# Editing a nanobody against a phage tail assembly chaperone-like protein

The nanobody covers a largely acidic surface of helices and loops, with a few hydrophobic side chains among the charges. The target is a phage tail assembly chaperone-like domain-containing protein from unclassified Caudoviricetes, possibly just one domain of it. Every structure and outcome here is a computed prediction, with no laboratory measurement behind it.

Target: MKTHIVNCKTGKSEIKDLTSEEISKVEEEKKLWNEKAFDRSMQRLRINRNNKLAETDFFSLSDVTMSSEMETYRQELRDITEGLTTVEQVEAVEFPAKPS

Starting nanobody: QVQLVESGGGLVQAGGSLRLSCAASGSITNIYRMGWYRQAPGKQRELVATISSGGRTTYADSVKGRFTISRDNAKNTVYLQMNSLKPEDTAVYYCRHYLLSPYKYGPYWGQGTQVTVSS

Predicted structure:
């Protein structure tokens, strides 16, 4: 990893390697950004999942009998975040098909 | 690449029994739900039974008490024991898993196996 340095006395430019401390800091910042990217993707997934549950909340009312298909759909939605650890996995989600 | 393969279908007399199997192969990280669906000629595909990773089962009302779903986690295989079969159970039976693979998190379907129950 290189940085551009201008020598004020001569006006000439140089390219220098980053120190091991600078490299370590760059790697730490990259790790933090990647961890936050996963959190952002998980939050988007939860919002979309919660909207899909809300679309079908009518079937959870005490005077409505919920079909086995709808129960399965809603349970798959509730479970959809389990075991996800990477942005790629979250982005690969295909929600179950909403039953009639 | 994930593949689901059903087996165990066939022709049986009313009152008889069949056991269906569905083996999942390929690169699989996690299976959240396994299940069986069926489609009779001219009808919509319908849920028959599902089983979660924790073993919790659901059944369509039309099969409760006659059909039993089970799973073998070591083999990534789901079974459907079908007893007291009726002509109304005649359909193509499809295996469906909701699972996480490297390429897709979602439903995977088998090719289907024919079950025919004669009077």
């Amino acid at each position: 990893m290189k940085t551009h340095i201008v020598n004020c006395k001569t006006g000439k430019s140089e390219i220098k390697d980053l120190t091991s401390e600078e490299i370590s800091k760059v790697e730490e910042e990259k790790k933090l950004w990647n961890e936050k990217a996963f959190d952002r993707s998980m939050q988007r997934l939860r919002i979309n999942r919660n909207n899909k549950l809300a679309e079908t909340d009518f079937f959870s009312l005490s005077d409505v009998t919920m079909s086995s298909e709808m129960e399965t759909y809603r349970q798959e939605l509730r479970d959809i975040t389990e075991g996800l650890t990477t942005v790629e996995q979250v982005e690969a989600v295909e929600f179950p098909a909403k039953p009639s | 690449q994930v593949q689901l393969v059903e087996s165990g279908g066939g022709l049986v007399q009313a009152g008889g029994s069949l056991r269906l199997s569905c083996a999942a192969s390929g690169s699989i990280t996690n299976i959240y739900r396994m299940g069986w669906y069926r489609q009779a000629p001219g009808k919509q595909r319908e849920l028959v039974a599902t089983i979660s990773s924790g073993g919790r089962t659901t059944y369509a009302d039309s099969v409760k008490g006659r059909f039993t779903i089970s799973r073998d986690n070591a083999k990534n295989t789901v079974y459907l024991q079908m007893n007291s079969l009726k002509p109304e159970d005649t359909a193509v039976y499809y295996c469906r898993h909701y699972l996480l693979s490297p390429y897709k998190y979602g439903p995977y379907w088998g090719q289907g196996t024919q079950v025919t129950v004669s009077s």

Numbering runs sequentially along each chain, without an antibody scheme. Each trial edits the working design, the best nanobody so far, and is compared with it.

## Trial 1: G54R and K104H

In CDR2, Gly54 has no steady contact, while Lys104 in CDR3 forms a salt bridge with target Glu94. What happens with arginine and histidine in their places?

The pair is predicted to improve binding, and both edits enter the working design. His104 packs against and hydrogen-bonds to Glu94, and Arg54 grazes target Glu82, although binder Arg33 loses its salt bridge to target Glu76. Arginine may suit the acidic surroundings, but neither edit can be credited alone.

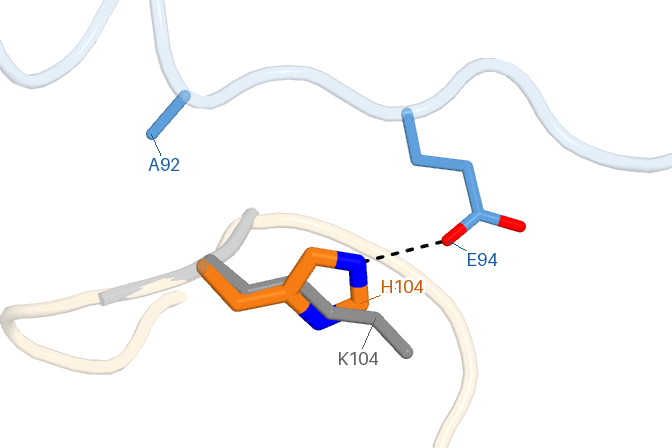
K104H beside target Ala92 and Glu94, with the old side chain gray, the new one orange and the target blue. In every panel, a dashed line is a polar contact in that particular model; the text counts only contacts that most of the models share.

## Trial 2: T58Q and Y98H

Thr58 in CDR2 rests on target Ser68. Tyr98 in CDR3 lies against target Glu76, Ile80 and Pro96 and hydrogen-bonds to the Glu94 backbone. How do glutamine and histidine compare?

They bring a large predicted loss, and no reliable binding pose emerges. Histidine probably lacks tyrosine's reach, though Gln58 may contribute.

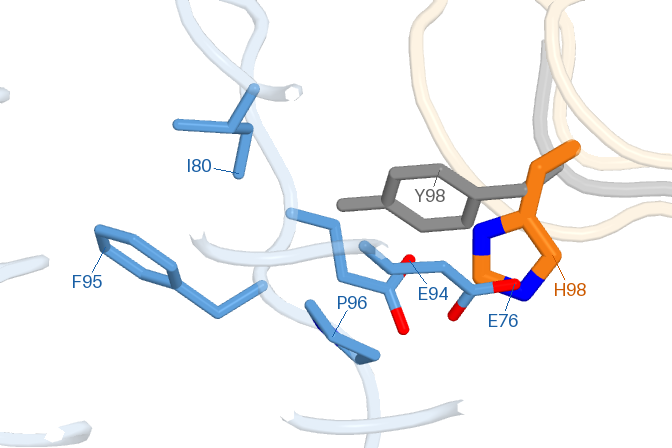
Y98H laid onto the earlier pose, near target Glu76, Ile80, Glu94 and Pro96.

## Trial 3: R54Y and Y105M

Arg54 only brushes target Glu82. Tyr105 in CDR3 packs against target Ile80, Leu84 and Val93, hydrogen-bonds to the Ile80 backbone, and pairs its own backbone with target Ala92 and Glu94. What do tyrosine at 54 and methionine at 105 do?

The calculation strongly disfavors them and leaves the pose uncertain. Flexible methionine may fill the hydrophobic patch poorly, and a positive charge also disappears.

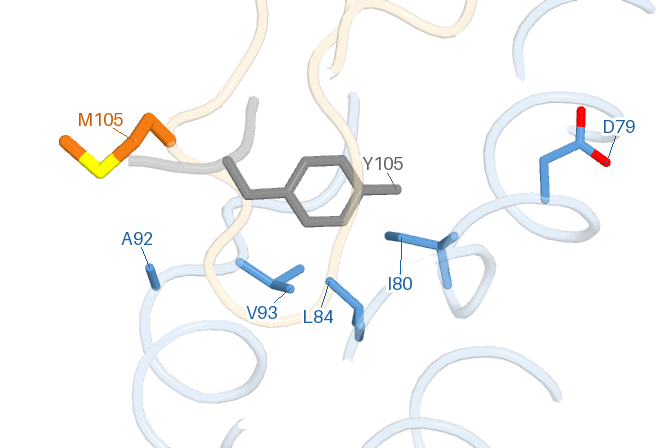
Y105M laid onto the earlier pose, near target Ile80, Leu84 and Val93.

## Trial 4: Y105W and G106T

Next to Tyr105 and its hydrophobic patch, Gly106 lightly touches target Glu94. How does the loop respond to two larger residues?

Binding is predicted to be much weaker, with no dependable pose. Tryptophan may fit the patch badly, or threonine may restrict a backbone shape that glycine allows.

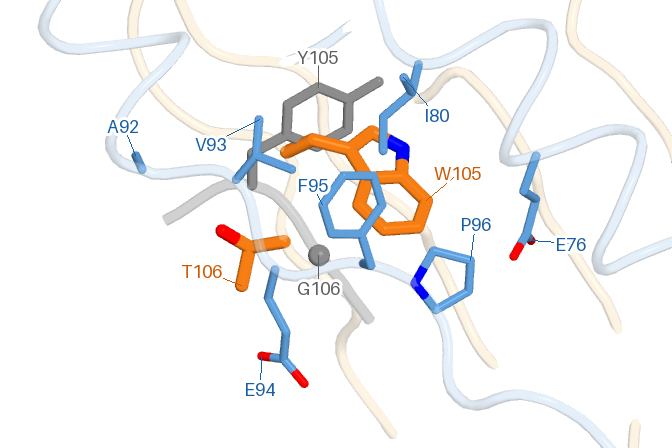
Y105W and G106T laid onto the earlier pose, near target Ile80, Val93 and Glu94.

## Trial 5: R33L and P107H

Arg33 in CDR1 lies against target Gln75 and Glu76, and Pro107 in CDR3 against target Glu94. What follows from leucine and histidine here?

The edits are expected to hurt badly, and the complex cannot be placed with confidence. Losing either charge near the acidic helix or proline's rigidity could be responsible.

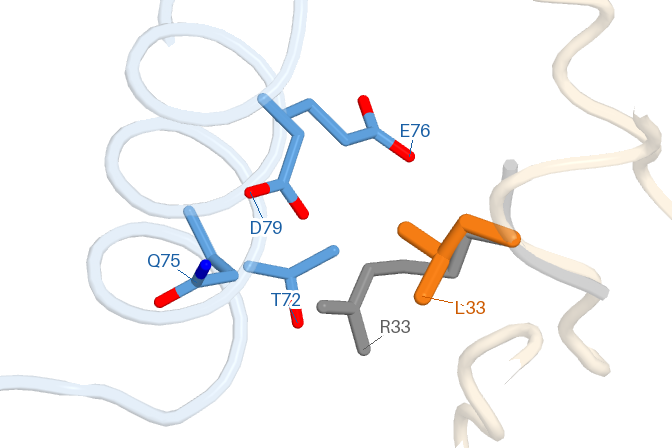
R33L laid onto the earlier pose, near target Gln75, Glu76 and Asp79.

## Trial 6: R54L and Y103R

Arg54 skims target Glu82, and Tyr103 in CDR3 skims target Ala92. What if the arginine moves to 103, leaving leucine at 54?

This is predicted to impair binding severely. Leu54 has no steady partner, and Arg103 still only skims Ala92. Such faint contacts do not explain the result, though the charge's location may matter.

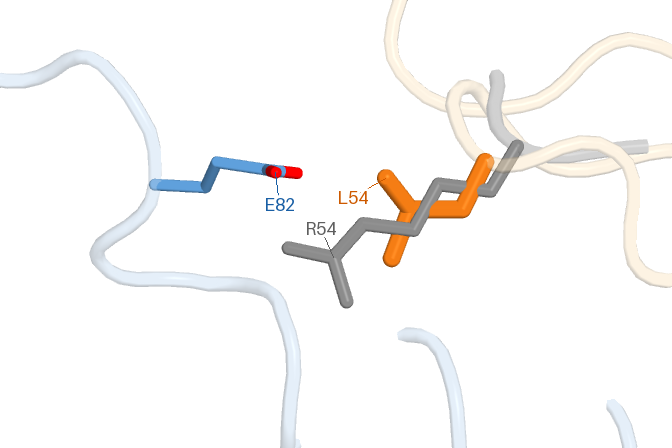
R54L beside target Glu82.

## Trial 7: R33L and T58H

Arg33 contacts target Gln75 and Glu76, and Thr58 contacts target Ser68. How does leucine at 33 fare alongside histidine at 58?

The predicted loss is large. Leu33 keeps only Glu76, His58 packs against target Glu71, and binder Arg56 loses its salt bridge to that glutamate. Poorer charge pairing is a plausible cause.

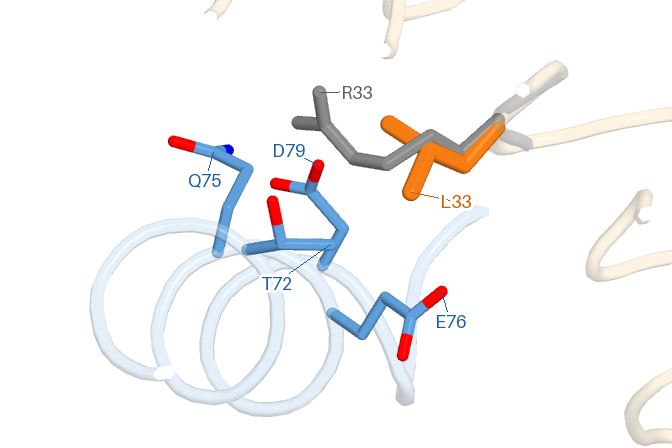
R33L beside target Gln75, Glu76 and Asp79.

## Trial 8: N30Y and Y32N

In CDR1, Asn30 has no steady partner, while Tyr32 packs against target Glu82 and hydrogen-bonds to its backbone. What comes of swapping them?

The nanobody is predicted to bind more tightly, and both edits join the working design. Tyr30 hydrogen-bonds to Glu82 and covers it and target Gly83. Asn32 rests on target Glu76 and hydrogen-bonds to its backbone. Binder Arg33 and Arg54 both gain salt bridges to target Asp79, perhaps because moving the ring lets them approach.

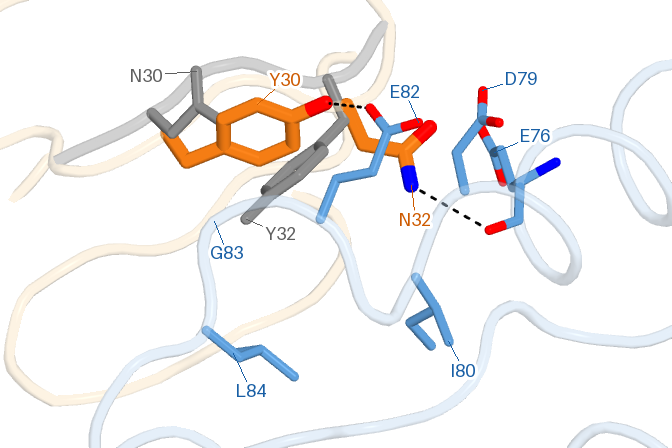
Y32N and N30Y beside target Glu76, Asp79, Glu82 and Gly83.

## Trial 9: Y98V and Y105M

Tyr98 spans target Glu76, Ile80 and Pro96, while Tyr105 covers target Ile80, Leu84 and Val93. What is the effect of valine and methionine?

They are heavily disfavored by the calculation, which settles on no trustworthy pose. Both are hydrophobic, but probably cannot reproduce the rings' broad packing.

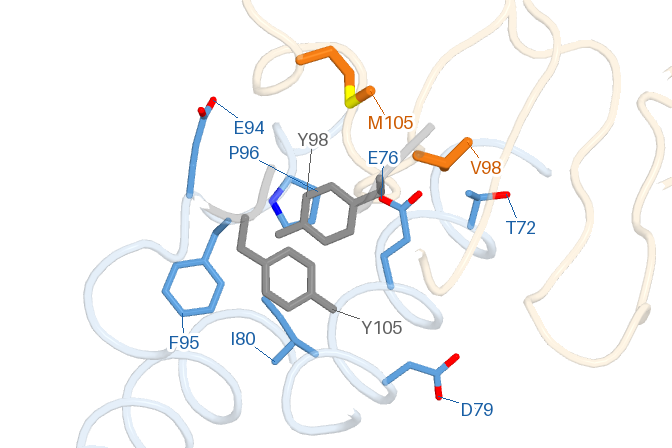
Y105M and Y98V laid onto the earlier pose, near target Glu76, Ile80 and Pro96.

## Trial 10: T29V and Y103F

Thr29 in CDR1 grazes target Gln89, and Tyr103 grazes target Ala92. What changes when each loses its hydroxyl?

A large loss is predicted. Both light contacts persist, but binder Asn32 lets go of target Glu76, and framework Leu47 loses its backbone hydrogen bond to target Glu69. The nanobody may shift, although the local contacts do not show why.

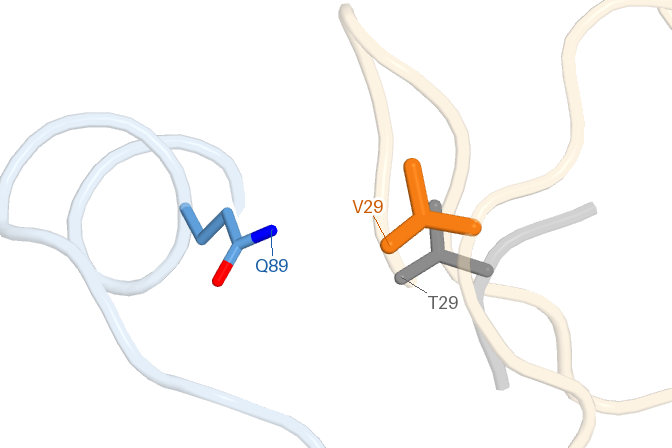
T29V beside target Gln89.

## Trial 11: R96E and Y105F

Binder Arg96 in CDR3 forms a salt bridge with target Glu76, and Tyr105 sits on the hydrophobic patch. How do glutamate and phenylalanine behave?

They are predicted to impair binding greatly, and the pose is unresolved. Glutamate probably repels Glu76, so the cost of removing Tyr105's hydroxyl remains unknown.

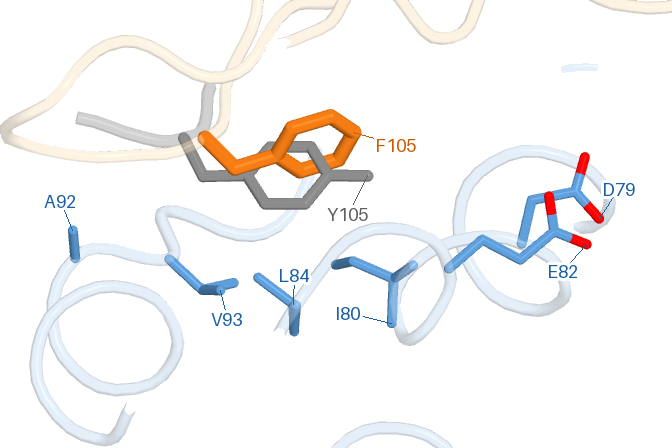
Y105F laid onto the earlier pose, near target Ile80, Leu84 and Val93.

## Trial 12: R33N and Y98R

Arg33 now pairs with target Asp79, while Tyr98 packs on target Glu76, Ile80 and Pro96. What results from asparagine at 33 and arginine at 98?

The variant is predicted to bind far more weakly and has no convincing pose. Net charge is unchanged, which suggests that the particular salt bridge or the ring's packing matters.

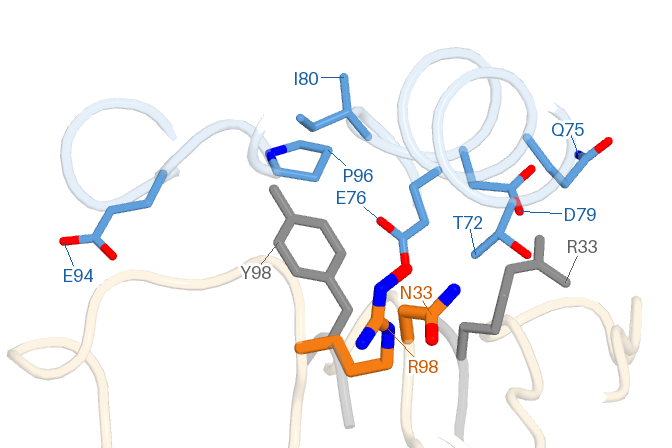
Y98R and R33N beside target Glu76, Asp79, Ile80 and Pro96.

## Trial 13: N32Y and Y98F

Asn32 hydrogen-bonds to the backbone of target Glu76, and Tyr98 to that of target Glu94. What do tyrosine at 32 and phenylalanine at 98 offer?

The calculation disfavors them sharply and yields no firm pose. Phenylalanine lacks the hydroxyl that likely reaches Glu94. Tyr32, accommodated in the starting design, may now crowd binder Tyr30.

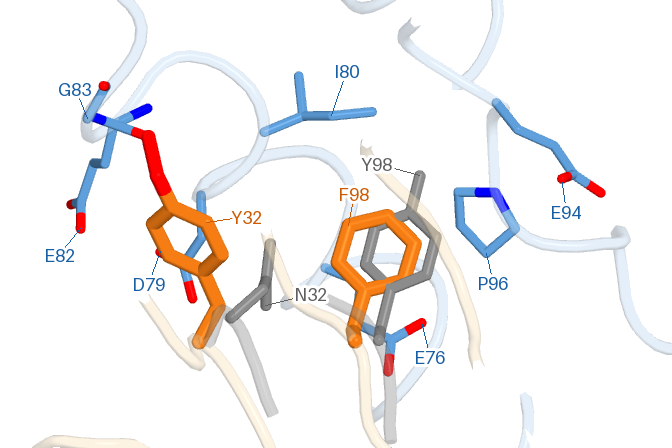
Y98F and N32Y beside target Glu76, Glu82 and Glu94.

## Trial 14: Y98G and G106N

Tyr98 reaches across target Glu76, Ile80 and Pro96, while Gly106 just meets target Glu94. What happens when one loses its side chain and the other gains one?

The predicted loss is steep, with no credible pose. Gly98 presumably leaves a gap, and Asn106 may strain the loop.

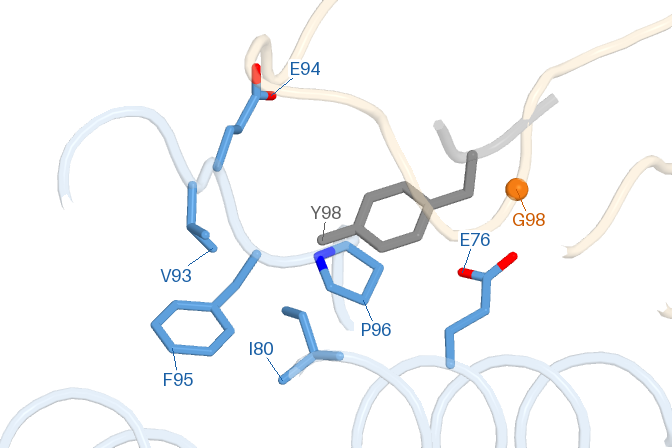
Y98G laid onto the earlier pose, near target Glu76, Ile80 and Pro96.

## Trial 15: N32Y and L100T

Asn32 contacts target Glu76, and Leu100 in CDR3 leans on target Gln89. How do tyrosine and threonine fare?

They are expected to hurt considerably, and the pose is again in doubt. Crowding in CDR1 would fit both N32Y trials, but the shorter threonine may also lose packing.

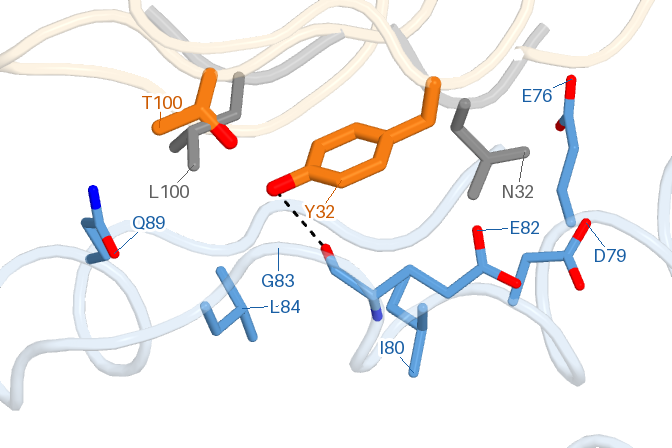
N32Y and L100T beside target Glu76, Glu82 and Gln89.

## Trial 16: T58I and Y105L

Thr58 now lightly touches target Ser68 and Thr72, and Tyr105 covers target Ile80, Leu84 and Val93. What do two branched hydrophobic residues do?

Weaker binding is predicted. Ile58 packs against target Ser68, Glu71, Thr72 and Gln75, but Leu105 keeps only Val93 and the backbone bond to target Glu94. Binder Asn32 trades target Glu76 for the backbone of target Asp79, and binder Arg33 loses its salt bridge. Binder Thr50 and Ser53 gain hydrogen bonds to target Thr72 and Glu82, respectively, but the new contacts apparently do not offset the losses.

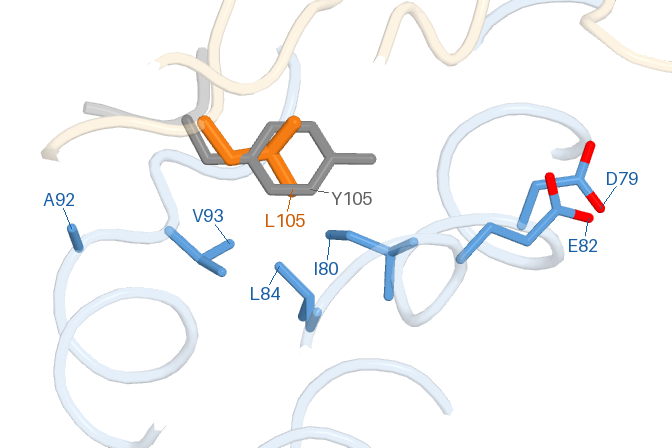
Y105L beside target Ile80, Leu84 and Val93.

## What this target wants from a binder

The best design comes from trial 8 and carries N30Y, Y32N, G54R and K104H. It has a confidently modelled interface and is predicted to bind much more tightly than the starting nanobody.

Final nanobody: QVQLVESGGGLVQAGGSLRLSCAASGSITYINRMGWYRQAPGKQRELVATISSRGRTTYADSVKGRFTISRDNAKNTVYLQMNSLKPEDTAVYYCRHYLLSPYHYGPYWGQGTQVTVSS

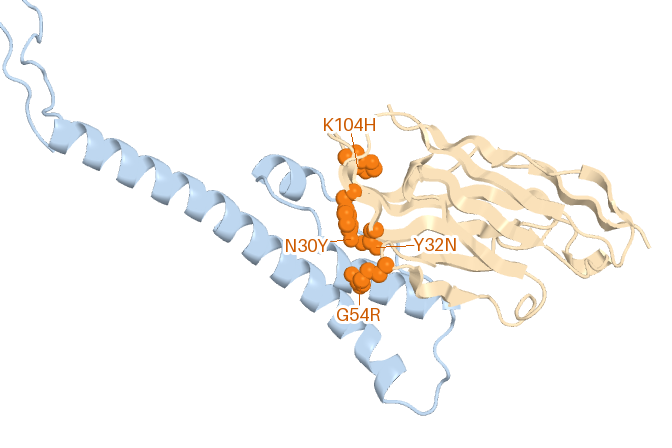
The final complex, with the target pale blue, the binder pale orange and the changed side chains as orange spheres.

Because edits came in pairs, individual preferences are inferences. The predictions favor tyrosine at binder positions 98 and 105, covering the hydrophobic surface around target Ile80 and hydrogen-bonding to the target's backbone. Every variant replacing either was disfavored.

They also favor well-placed arginines: binder Arg96 facing target Glu76, Arg33 facing target Asp79, and Arg54 facing both Asp79 and target Glu82. In CDR1, they prefer a ring at 30 with a small polar residue at 32. Binder Leu47, Leu100, His104 and Pro107 complete the interface.

The calculations argue against removing those arginines, facing Glu76 with an acid, or putting tyrosines at both 30 and 32. Even lightly touching positions deserve caution, since all variants altering binder Thr29, Tyr103 or Gly106 brought large predicted losses.